Engineer: The target is UPF0235 protein ENS97_04660 from Limisphaerales, with this sequence: MRPTGQASKSQPPLPPFIHSHPEGVLLNIKVQPRASRCGIDGVLGEELKIRVTAPPVDSAANQAVVELLSDYLDCPKNALAILRGQTAKHKVILVRGHSVSEVWNHLKAVL

The starting nanobody, numbered sequentially along its chain, is: QVQLQESGGGLVQPGGSLRLSCAASGTDIRKLPLGWYRQAPGKERELVASITPVGRTRYAESVEGRFTISRDNVKNTLYLQMNSLKPEDTAMYYCRDRLNESWGQGTQVTVSS

Structure prediction before any mutation:
Amino acid sequence: MRPTGQASKSQPPLPPFIHSHPEGVLLNIKVQPRASRCGIDGVLGEELKIRVTAPPVDSAANQAVVELLSDYLDCPKNALAILRGQTAKHKVILVRGHSVSEVWNHLKAVL
Amino acid sequence: QVQLQESGGGLVQPGGSLRLSCAASGTDIRKLPLGWYRQAPGKERELVASITPVGRTRYAESVEGRFTISRDNVKNTLYLQMNSLKPEDTAMYYCRDRLNESWGQGTQVTVSS
């Protein structure tokens, strides 16, 4: 890894928050609950930052994250699963049945 | 602050056309999953048309082939072109950032002979 937006026009490496998975794609995200607005808030380190308005109780933040990603990725909610971090701000999301290039293409459009 | 303001509604006869506008400020509308919703009297709001940041569009079955959602990047404006209007299209129409729950005033469309 060391592409600096450089001259050879080789394909850049994937962002550090996206990884392939046998069932689809993994996203490393950091969630900020109780935000004033929902949205993708950029990349911080190795994570995609996501703001949700939902409180961090009764899985409400988790539902809000799934709904947000479903709309950004144009995929059904049942293709999305939280694999790790059910009760944490740092989560790993599985996007089933989609390729890394498909998912990155949607996310790149808003980053 | 992101703000979305609807306009372009009115009274039109069956078979007529209208174009609704949704002027946006405080954000680039290309980066938002956007939608047009409508609410007829006594009914719940329903999604009529949506567009994703990559430009993929979807429509409710009741309007497919008659309505077209689009964006004008220069004017930062979302549109809904409504053709072949029917009395059942009568409703208050709202544009919305689909990620957020606030609703504007809407714009009334009335299709009546």
């Amino acid at each position: 890894m060391r592409p600096t937006g450089q001259a050879s026009k080789s394909q850049p490496p994937l962002p550090p928050f996206i990884h392939s998975h046998p069932e689809g794609v993994l996203l490393n995200i950091k969630v900020q609950p109780r935000a004033s607005r929902c949205g993708i808030d950029g990349v911080l380190g190795e994570e995609l930052k996501i703001r949700v308005t939902a409180p961090p109780v009764d899985s409400a933040a988790n539902q809000a994250v799934v709904e947000l990603l479903s709309d950004y990725l144009d995929c059904p909610k049942n293709a999305l699963a939280i694999l790790r971090g059910q009760t944490a701000k740092h989560k790993v999301i599985l996007v089933r049945g989609h390729s890394v290039s498909e998912v990155w293409n949607h996310l790149k459009a808003v980053l | 602050q992101v703000q979305l303001q609807e306009s372009g509604g009115g009274l039109v006869q069956p078979g007529g056309s209208l174009r609704l506008s949704c002027a946006a400020s405080g954000t680039d509308i290309r980066k938002l999953p956007l939608g047009w919703y409508r609410q007829a009297p006594g009914k719940e709001r329903e999604l009529v048309a949506s567009i994703t940041p990559v430009g993929r569009t979807r429509y409710a079955e009741s309007v497919e082939g008659r309505f077209t959602i689009s964006r004008d990047n220069v004017k930062n404006t979302l549109y809904l072109q409504m053709n072949s209007l029917k009395p059942e299209d009568t409703a208050m129409y709202y544009c919305r950032d689909r990620l957020n729950e606030s609703w504007g005033q809407g714009t009334q469309v009335t299709v009546s002979s």

Analyst: All structures and binding outcomes here come from computed models of the complex, not from measurements.

Engineer: What does P33I/N100Y do to the binder?

Analyst: It makes a much poorer predicted binder. In the starting design, Pro33 of CDR1 rests against the target's Asp71 and Tyr72, while Asn100 of CDR3 touches target Arg37 and Cys38 and hydrogen-bonds to the Cys38 backbone. The mutant cannot be placed reliably, so its contacts are unknown and either substitution could be responsible.

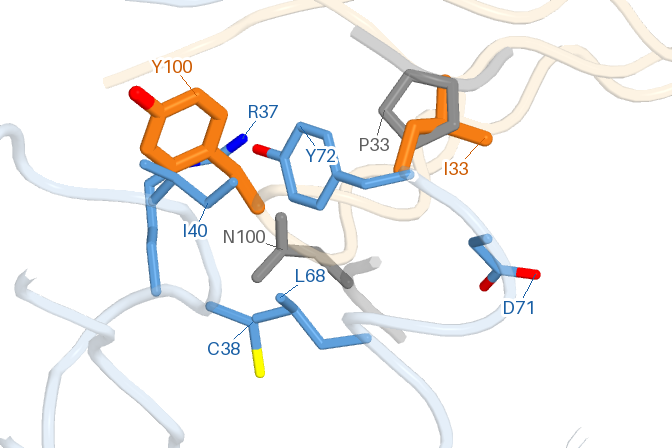
P33I/N100Y is laid onto the earlier pose near target Cys38, Asp71 and Tyr72, with old side chains gray, new ones orange and target residues blue. These views use one predicted model apiece and draw its polar contacts as dashes; the text goes by what most predictions agree on, which may be fewer bonds.

Engineer: What about T52I/N100W?

Analyst: That is a poorer predicted binder than the start. In CDR2, Ile52 touches the target's Asp74 just as threonine does. Trp100, though, finds no lasting contact, and the salt bridge from binder Asp97 to target Arg37 disappears. The visible losses are in CDR3, but the pair does not isolate their cause.

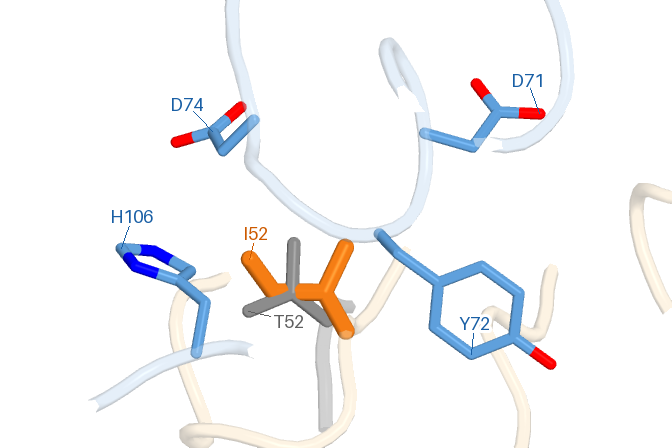
T52I is shown with target Tyr72 and Asp74.

Engineer: And V54I/R98K?

Analyst: This gives a better predicted binder and becomes the working design. Ile54 in CDR2 keeps valine's contact with His106 on a target helix. Lys98 in CDR3 preserves arginine's salt bridge to target Asp71 and also lies against that residue. A closer fit at either site could explain the gain.

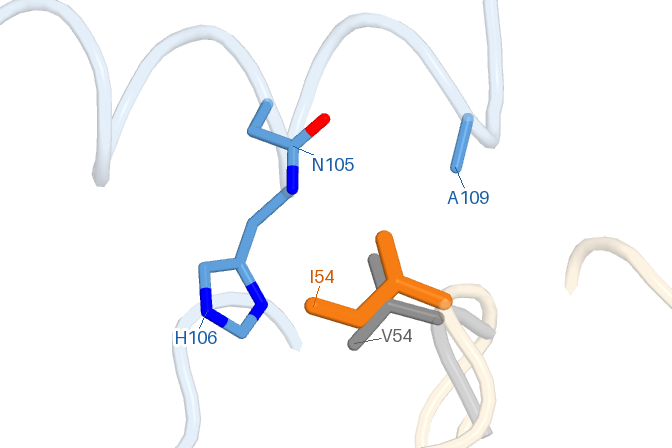
V54I is shown with target Asn105, His106 and Ala109.

Engineer: From there, how does I54L/L99Y fare?

Analyst: It is a far poorer predicted binder. Leu99 in CDR3 sits among the target's Cys38, Leu68, Asp71 and Tyr72. Tyrosine adds hydrogen bonds to Asp71 and the Glu67 backbone but gives up Tyr72, while Leu54 touches target Asp74 as well as His106. The pose shifts, separating binder Pro33 from Asp71 and Thr52 from Asp74, and breaking the salt bridge from binder Arg58 to Asp74. The new bonds apparently do not make up for that displacement.

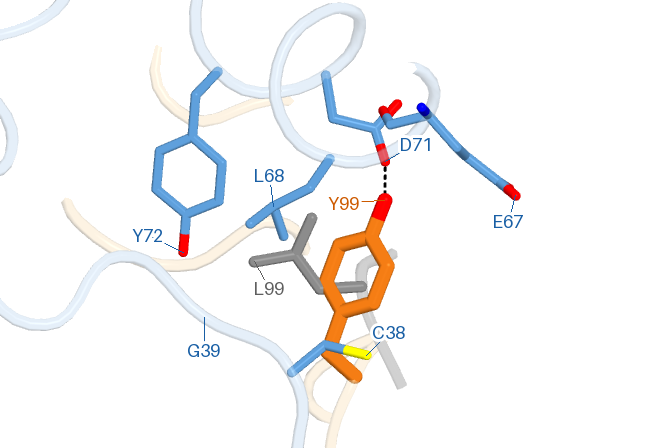
L99Y is shown with target Cys38, Glu67, Leu68, Asp71 and Tyr72.

Engineer: What happens with R56F alone?

Analyst: The mutant is a poorer predicted binder. Arg56 in CDR2, paired with target Asp74 at the start, forms a salt bridge with target Glu102 in the working design. Phenylalanine leans on the target's His106 instead. An aromatic ring may be a poor fit beside these acidic residues.

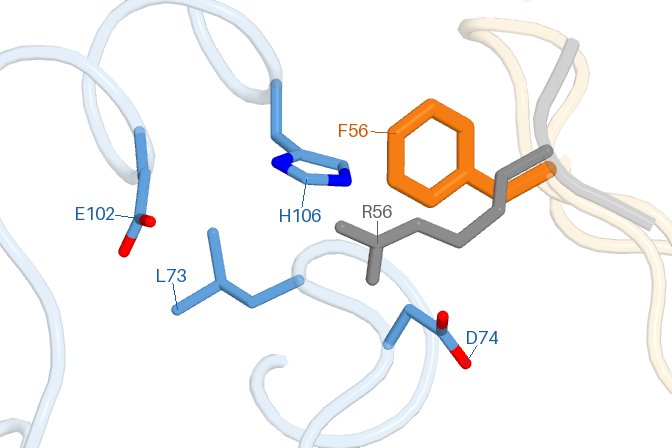
R56F is shown with target Asp74, Glu102 and His106.

Engineer: How about R58K, also in CDR2?

Analyst: It too comes out a poorer predicted binder. Arg58 both lies against the target's Asp74 and forms a salt bridge with it, whereas lysine keeps only the salt bridge. Arginine's broad, flat guanidinium group probably provides a fit that charge alone does not.

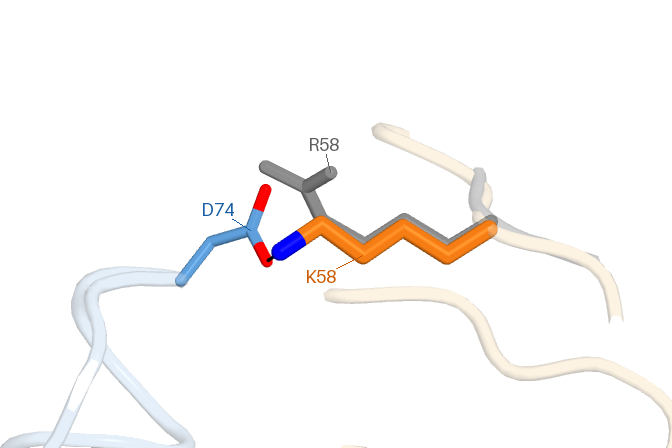
R58K is shown with target Asp74.

Engineer: What comes of R56I/D97I?

Analyst: It is about equal as a predicted binder, and the working design stays. Ile56 trades the salt bridge to target Glu102 for contact with target Asp74. Ile97 in CDR3 loses the bridge to target Arg37 and finds no regular partner. Binder Leu99 also gains target Glu67 and loses Tyr72. Neither bridge seems indispensable, although opposing effects could be cancelling.

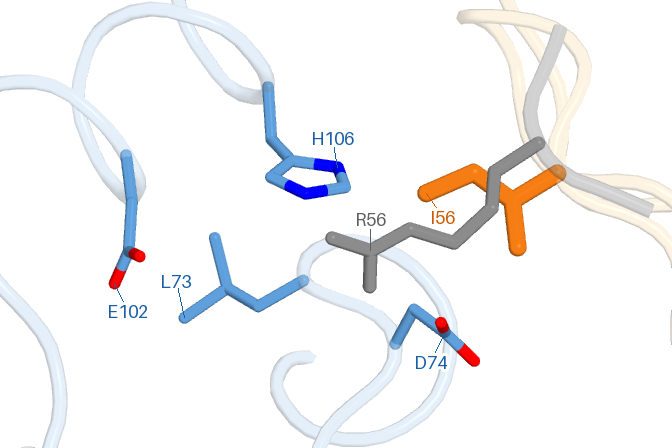
R56I is shown with target Asp74, Glu102 and His106.

Engineer: And P53M/R56W?

Analyst: The result is a much poorer predicted binder, with no dependable binding arrangement. The working design has Pro53 of CDR2 against the target's Val110, and Arg56 paired with target Glu102. Removing proline's backbone restraint or adding tryptophan's bulk might each disturb the loop.

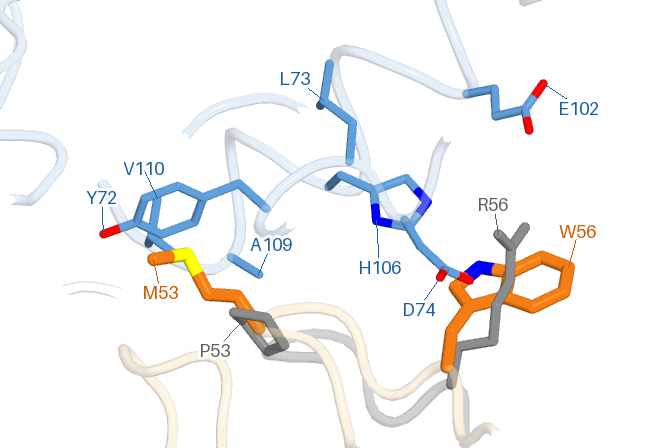
P53M/R56W is laid onto the earlier pose near target Glu102, His106 and Val110.

Engineer: What does T52Y/R56E give?

Analyst: Another far poorer predicted binder, again with an uncertain placement. A large ring replaces the small Thr52 beside target Asp74, and a negative charge replaces the arginine that pairs with target Glu102. Crowding and charge repulsion are both plausible, but cannot be separated here.

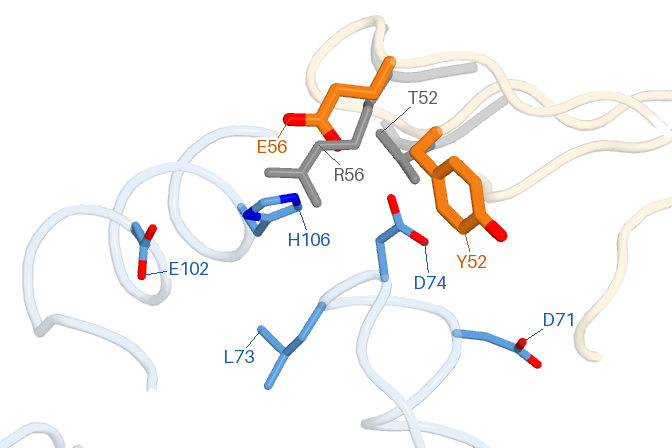
T52Y/R56E is shown with target Asp74 and Glu102.

Engineer: Back in CDR3, what about N100G?

Analyst: Glycine makes a poorer predicted binder. Asn100 touches the target's Arg37 and hydrogen-bonds to the backbone of Cys38, while Gly100 holds on to neither. As a lone substitution, this suggests that the asparagine helps secure that target loop.

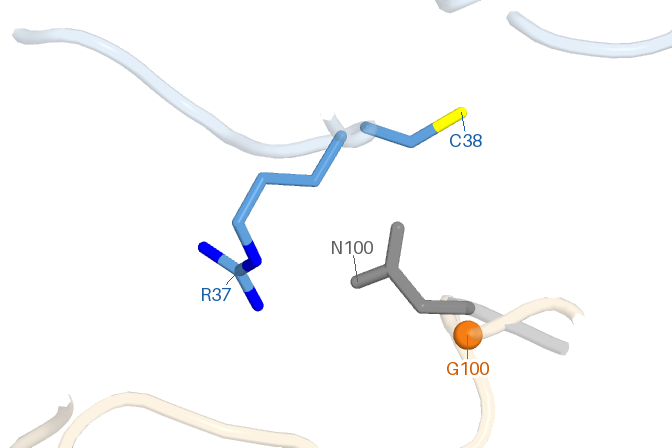
N100G is shown with target Arg37 and Cys38.

Engineer: And N100S?

Analyst: It is likewise a poorer predicted binder. Serine can form hydrogen bonds, yet it keeps neither the bond to the target's Cys38 backbone nor the contact with Arg37. Its hydroxyl may lack the reach or geometry of asparagine's amide.

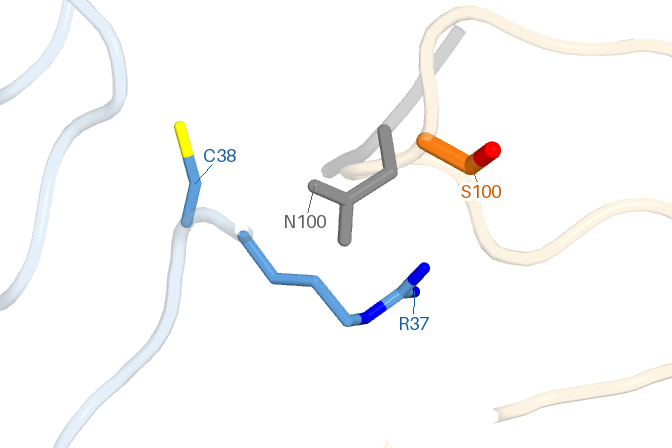
N100S is shown with target Arg37 and Cys38.

Engineer: How does I54V/L99F do?

Analyst: It is a much poorer predicted binder, and its position on the target is unresolved. Val54, which replaces the isoleucine against target His106, is already accommodated in the starting design. Suspicion therefore falls on Phe99, whose ring may not fit where leucine sits among target Cys38, Leu68, Asp71 and Tyr72. That agrees with the tyrosine mutant, though neither ring is tested alone.

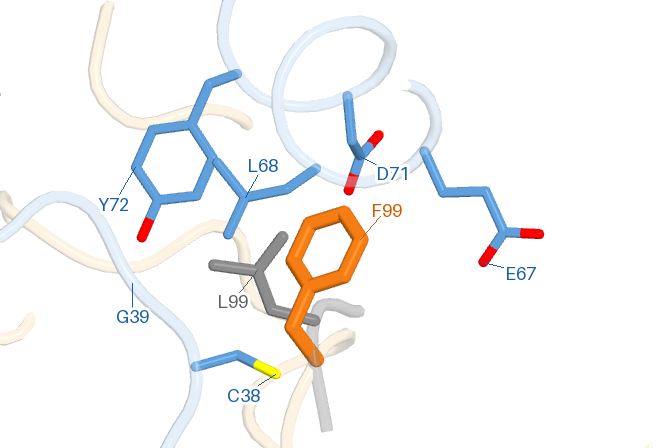
L99F is shown with target Cys38, Leu68, Asp71 and Tyr72.

Engineer: What about K98Y?

Analyst: This one substitution yields a far poorer predicted binder. Lys98 lies along the target's Asp71 and forms a salt bridge with it, but with tyrosine no trustworthy pose emerges. The site seems to suit a flexible, positive side chain more than a rigid, neutral ring.

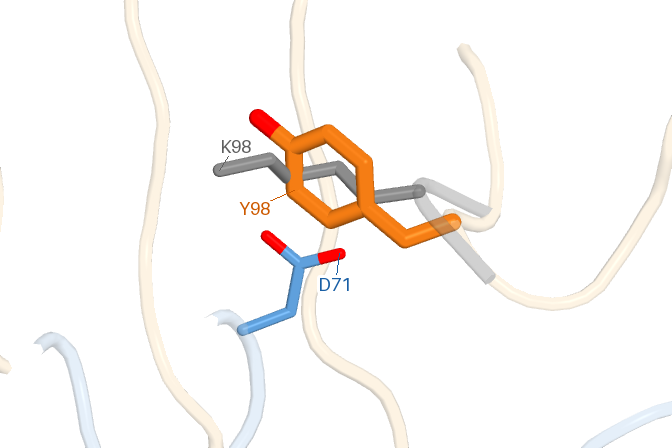
K98Y is laid onto the earlier pose beside target Asp71.

Engineer: And L99I?

Analyst: That is a better predicted binder, so it joins V54I/R98K in the working design. Ile99 retains the target's Cys38, Leu68 and Tyr72 and lets go of Asp71. Binder Asn100 now also nestles against Cys38, while binder Glu101 comes close to the like-charged target Glu67. Isoleucine is the same size as leucine but branches nearer the backbone, which may seat CDR3 better on this largely hydrophobic patch.

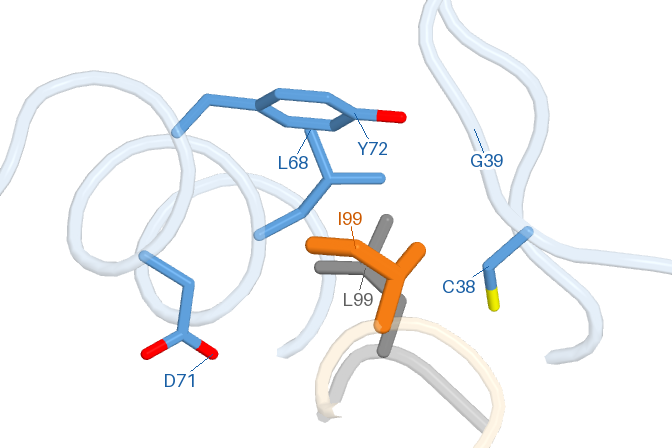
L99I is shown with target Cys38, Leu68, Asp71 and Tyr72.

Engineer: On that background, what does K31R/P53N do?

Analyst: It produces a much poorer predicted binder. Lys31 of CDR1 and Pro53 both touch the target's Val110. Their replacements keep that contact and add hydrogen bonds to the target backbone, Arg31 at Val110 and Asn53 at His106. However, the salt bridge from binder Asp97 to target Arg37 is lost. These contacts do not readily explain so large a drop; losing proline's rigidity is one possibility.

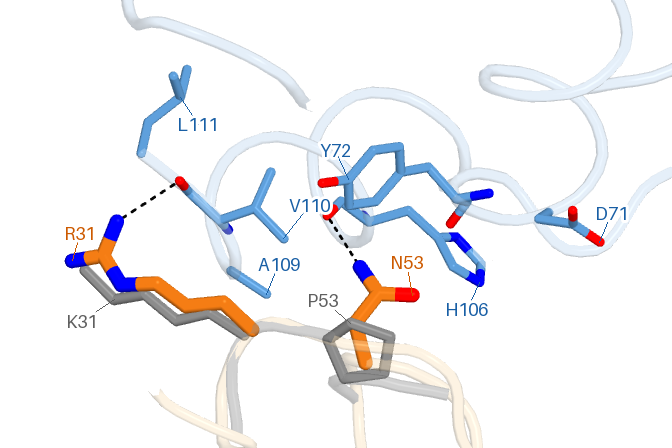
K31R/P53N is shown with target His106 and Val110.

Engineer: How does N100T compare?

Analyst: Threonine leaves it a far poorer predicted binder. Asparagine's contacts with target Arg37 and Cys38 vanish, including the backbone hydrogen bond, and Val2 in the binder's framework loses Arg37 too. Like serine, threonine has only a short reach, and its branching may also disturb CDR3.

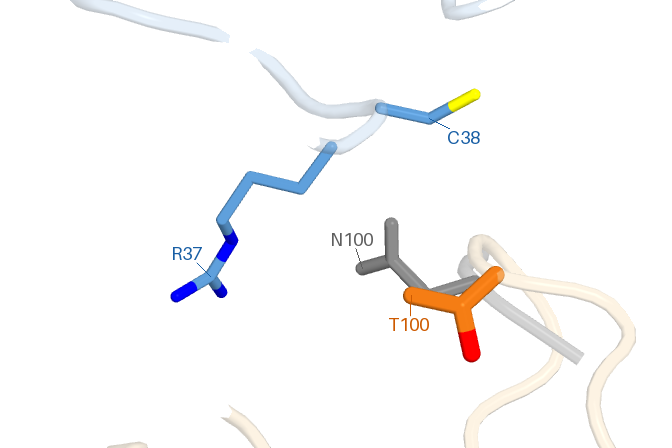
N100T is shown with target Arg37 and Cys38.

Engineer: And N100D?

Analyst: The mutant is a poorer predicted binder. Aspartate has nearly asparagine's shape, yet makes no persistent contact with target Cys38 or even the positive Arg37. Binder Glu101 is no longer close to target Glu67, but that does not rescue it. The likely missing piece is the amide's ability to donate a hydrogen bond.

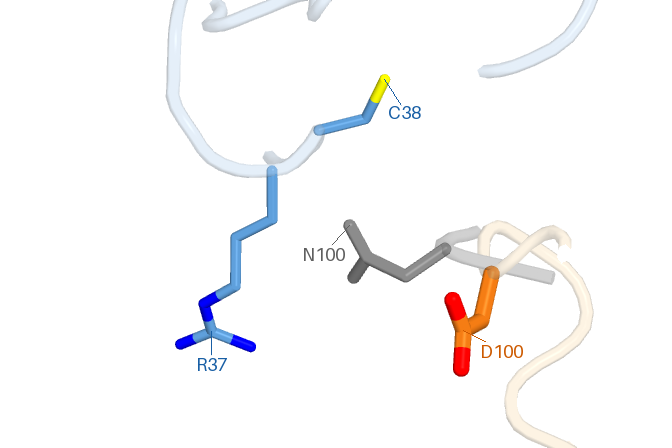
N100D is shown with target Arg37 and Cys38.

Engineer: What about R56H/N100Y?

Analyst: It is a much poorer predicted binder, and the models give it no reliable placement. In this working design, Arg56 only grazes the target's Asp74 and His106, whereas Asn100 engages target Arg37 and Cys38. The other results at position 100 point toward the tyrosine, although the histidine may contribute.

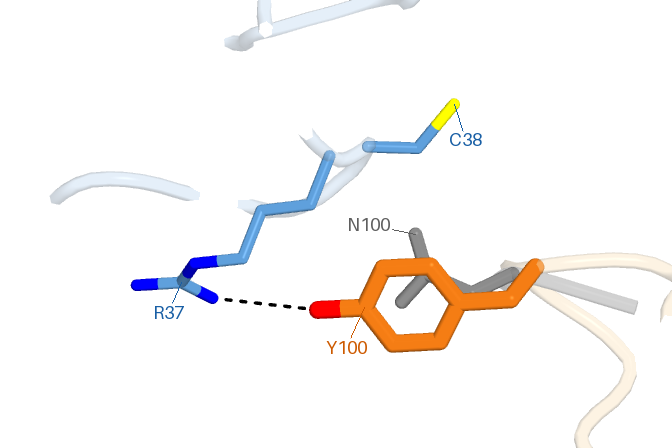
N100Y is shown with target Arg37 and Cys38.

Engineer: What happens with D97E/E101K, both in CDR3?

Analyst: The pair makes a better predicted binder and is carried forward. Glu101 sits near the target's Glu67, and Lys101 turns that like-charge pairing into a salt bridge. Glu97 gives up aspartate's bridge to target Arg37 and has no consistent partner. Binder Val2 also leaves Arg37, and Lys98 loses its bridge to target Asp71 while still touching it. The charge reversal is the likeliest source of the gain, but it is not tested alone.

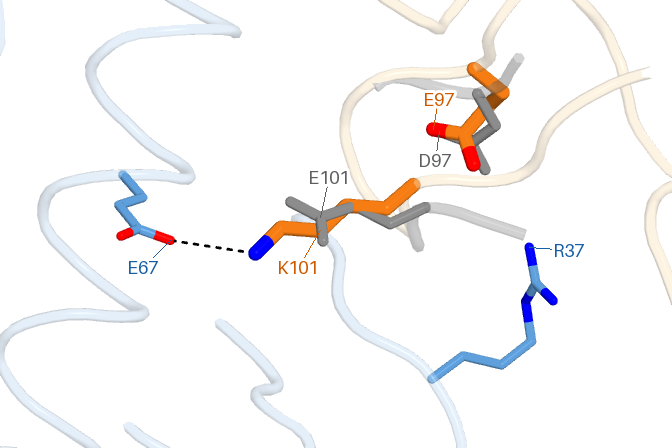
D97E/E101K is shown with target Arg37 and Glu67.

Engineer: Which design comes out best overall?

Analyst: The one carrying V54I/D97E/R98K/L99I/E101K. It is a far better predicted binder than the start, with a confidently modelled interface. Its sequence is: QVQLQESGGGLVQPGGSLRLSCAASGTDIRKLPLGWYRQAPGKERELVASITPIGRTRYAESVEGRFTISRDNVKNTLYLQMNSLKPEDTAMYYCREKINKSWGQGTQVTVSS

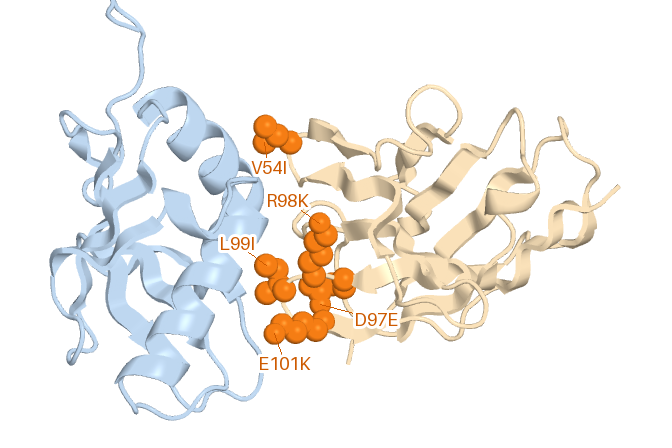
The whole final complex is shown with the target pale blue, the binder pale orange and side chains that differ from the start as orange spheres.

Engineer: So what does this target want from a binder?

Analyst: In CDR3, the predictions favor a branched aliphatic side chain at position 99, with isoleucine preferred against the target's Cys38, Leu68 and Tyr72. Beside it they favor Asn100, whose hydrogen bond to the Cys38 backbone no tested replacement reproduces.

Around that core, the target's acidic residues appear to suit positive partners on the binder: Lys101 for Glu67, Lys98 beside Asp71, and arginine rather than lysine at position 58 for Asp74. Binder Arg56 also pairs with Asp74 in the final design, but its partner varies, and the salt bridge from position 97 looks dispensable.

The best design also keeps binder Pro33 against target Asp71 and Tyr72, Thr52 against Asp74, Lys31 and Pro53 against Val110, and Ile54 against Asn105 and His106. These positions are only changed in pairs, so their individual preferences are less certain.

The predictions argue against aromatic rings at binder positions 56 and 98, and probably at 99 and 100, against replacing Asn100 even with a small or similarly shaped residue, and probably against an acid facing target Glu67. Extra hydrogen bonds are not enough on their own, as the favored designs make modest changes in shape and charge while keeping CDR3 seated.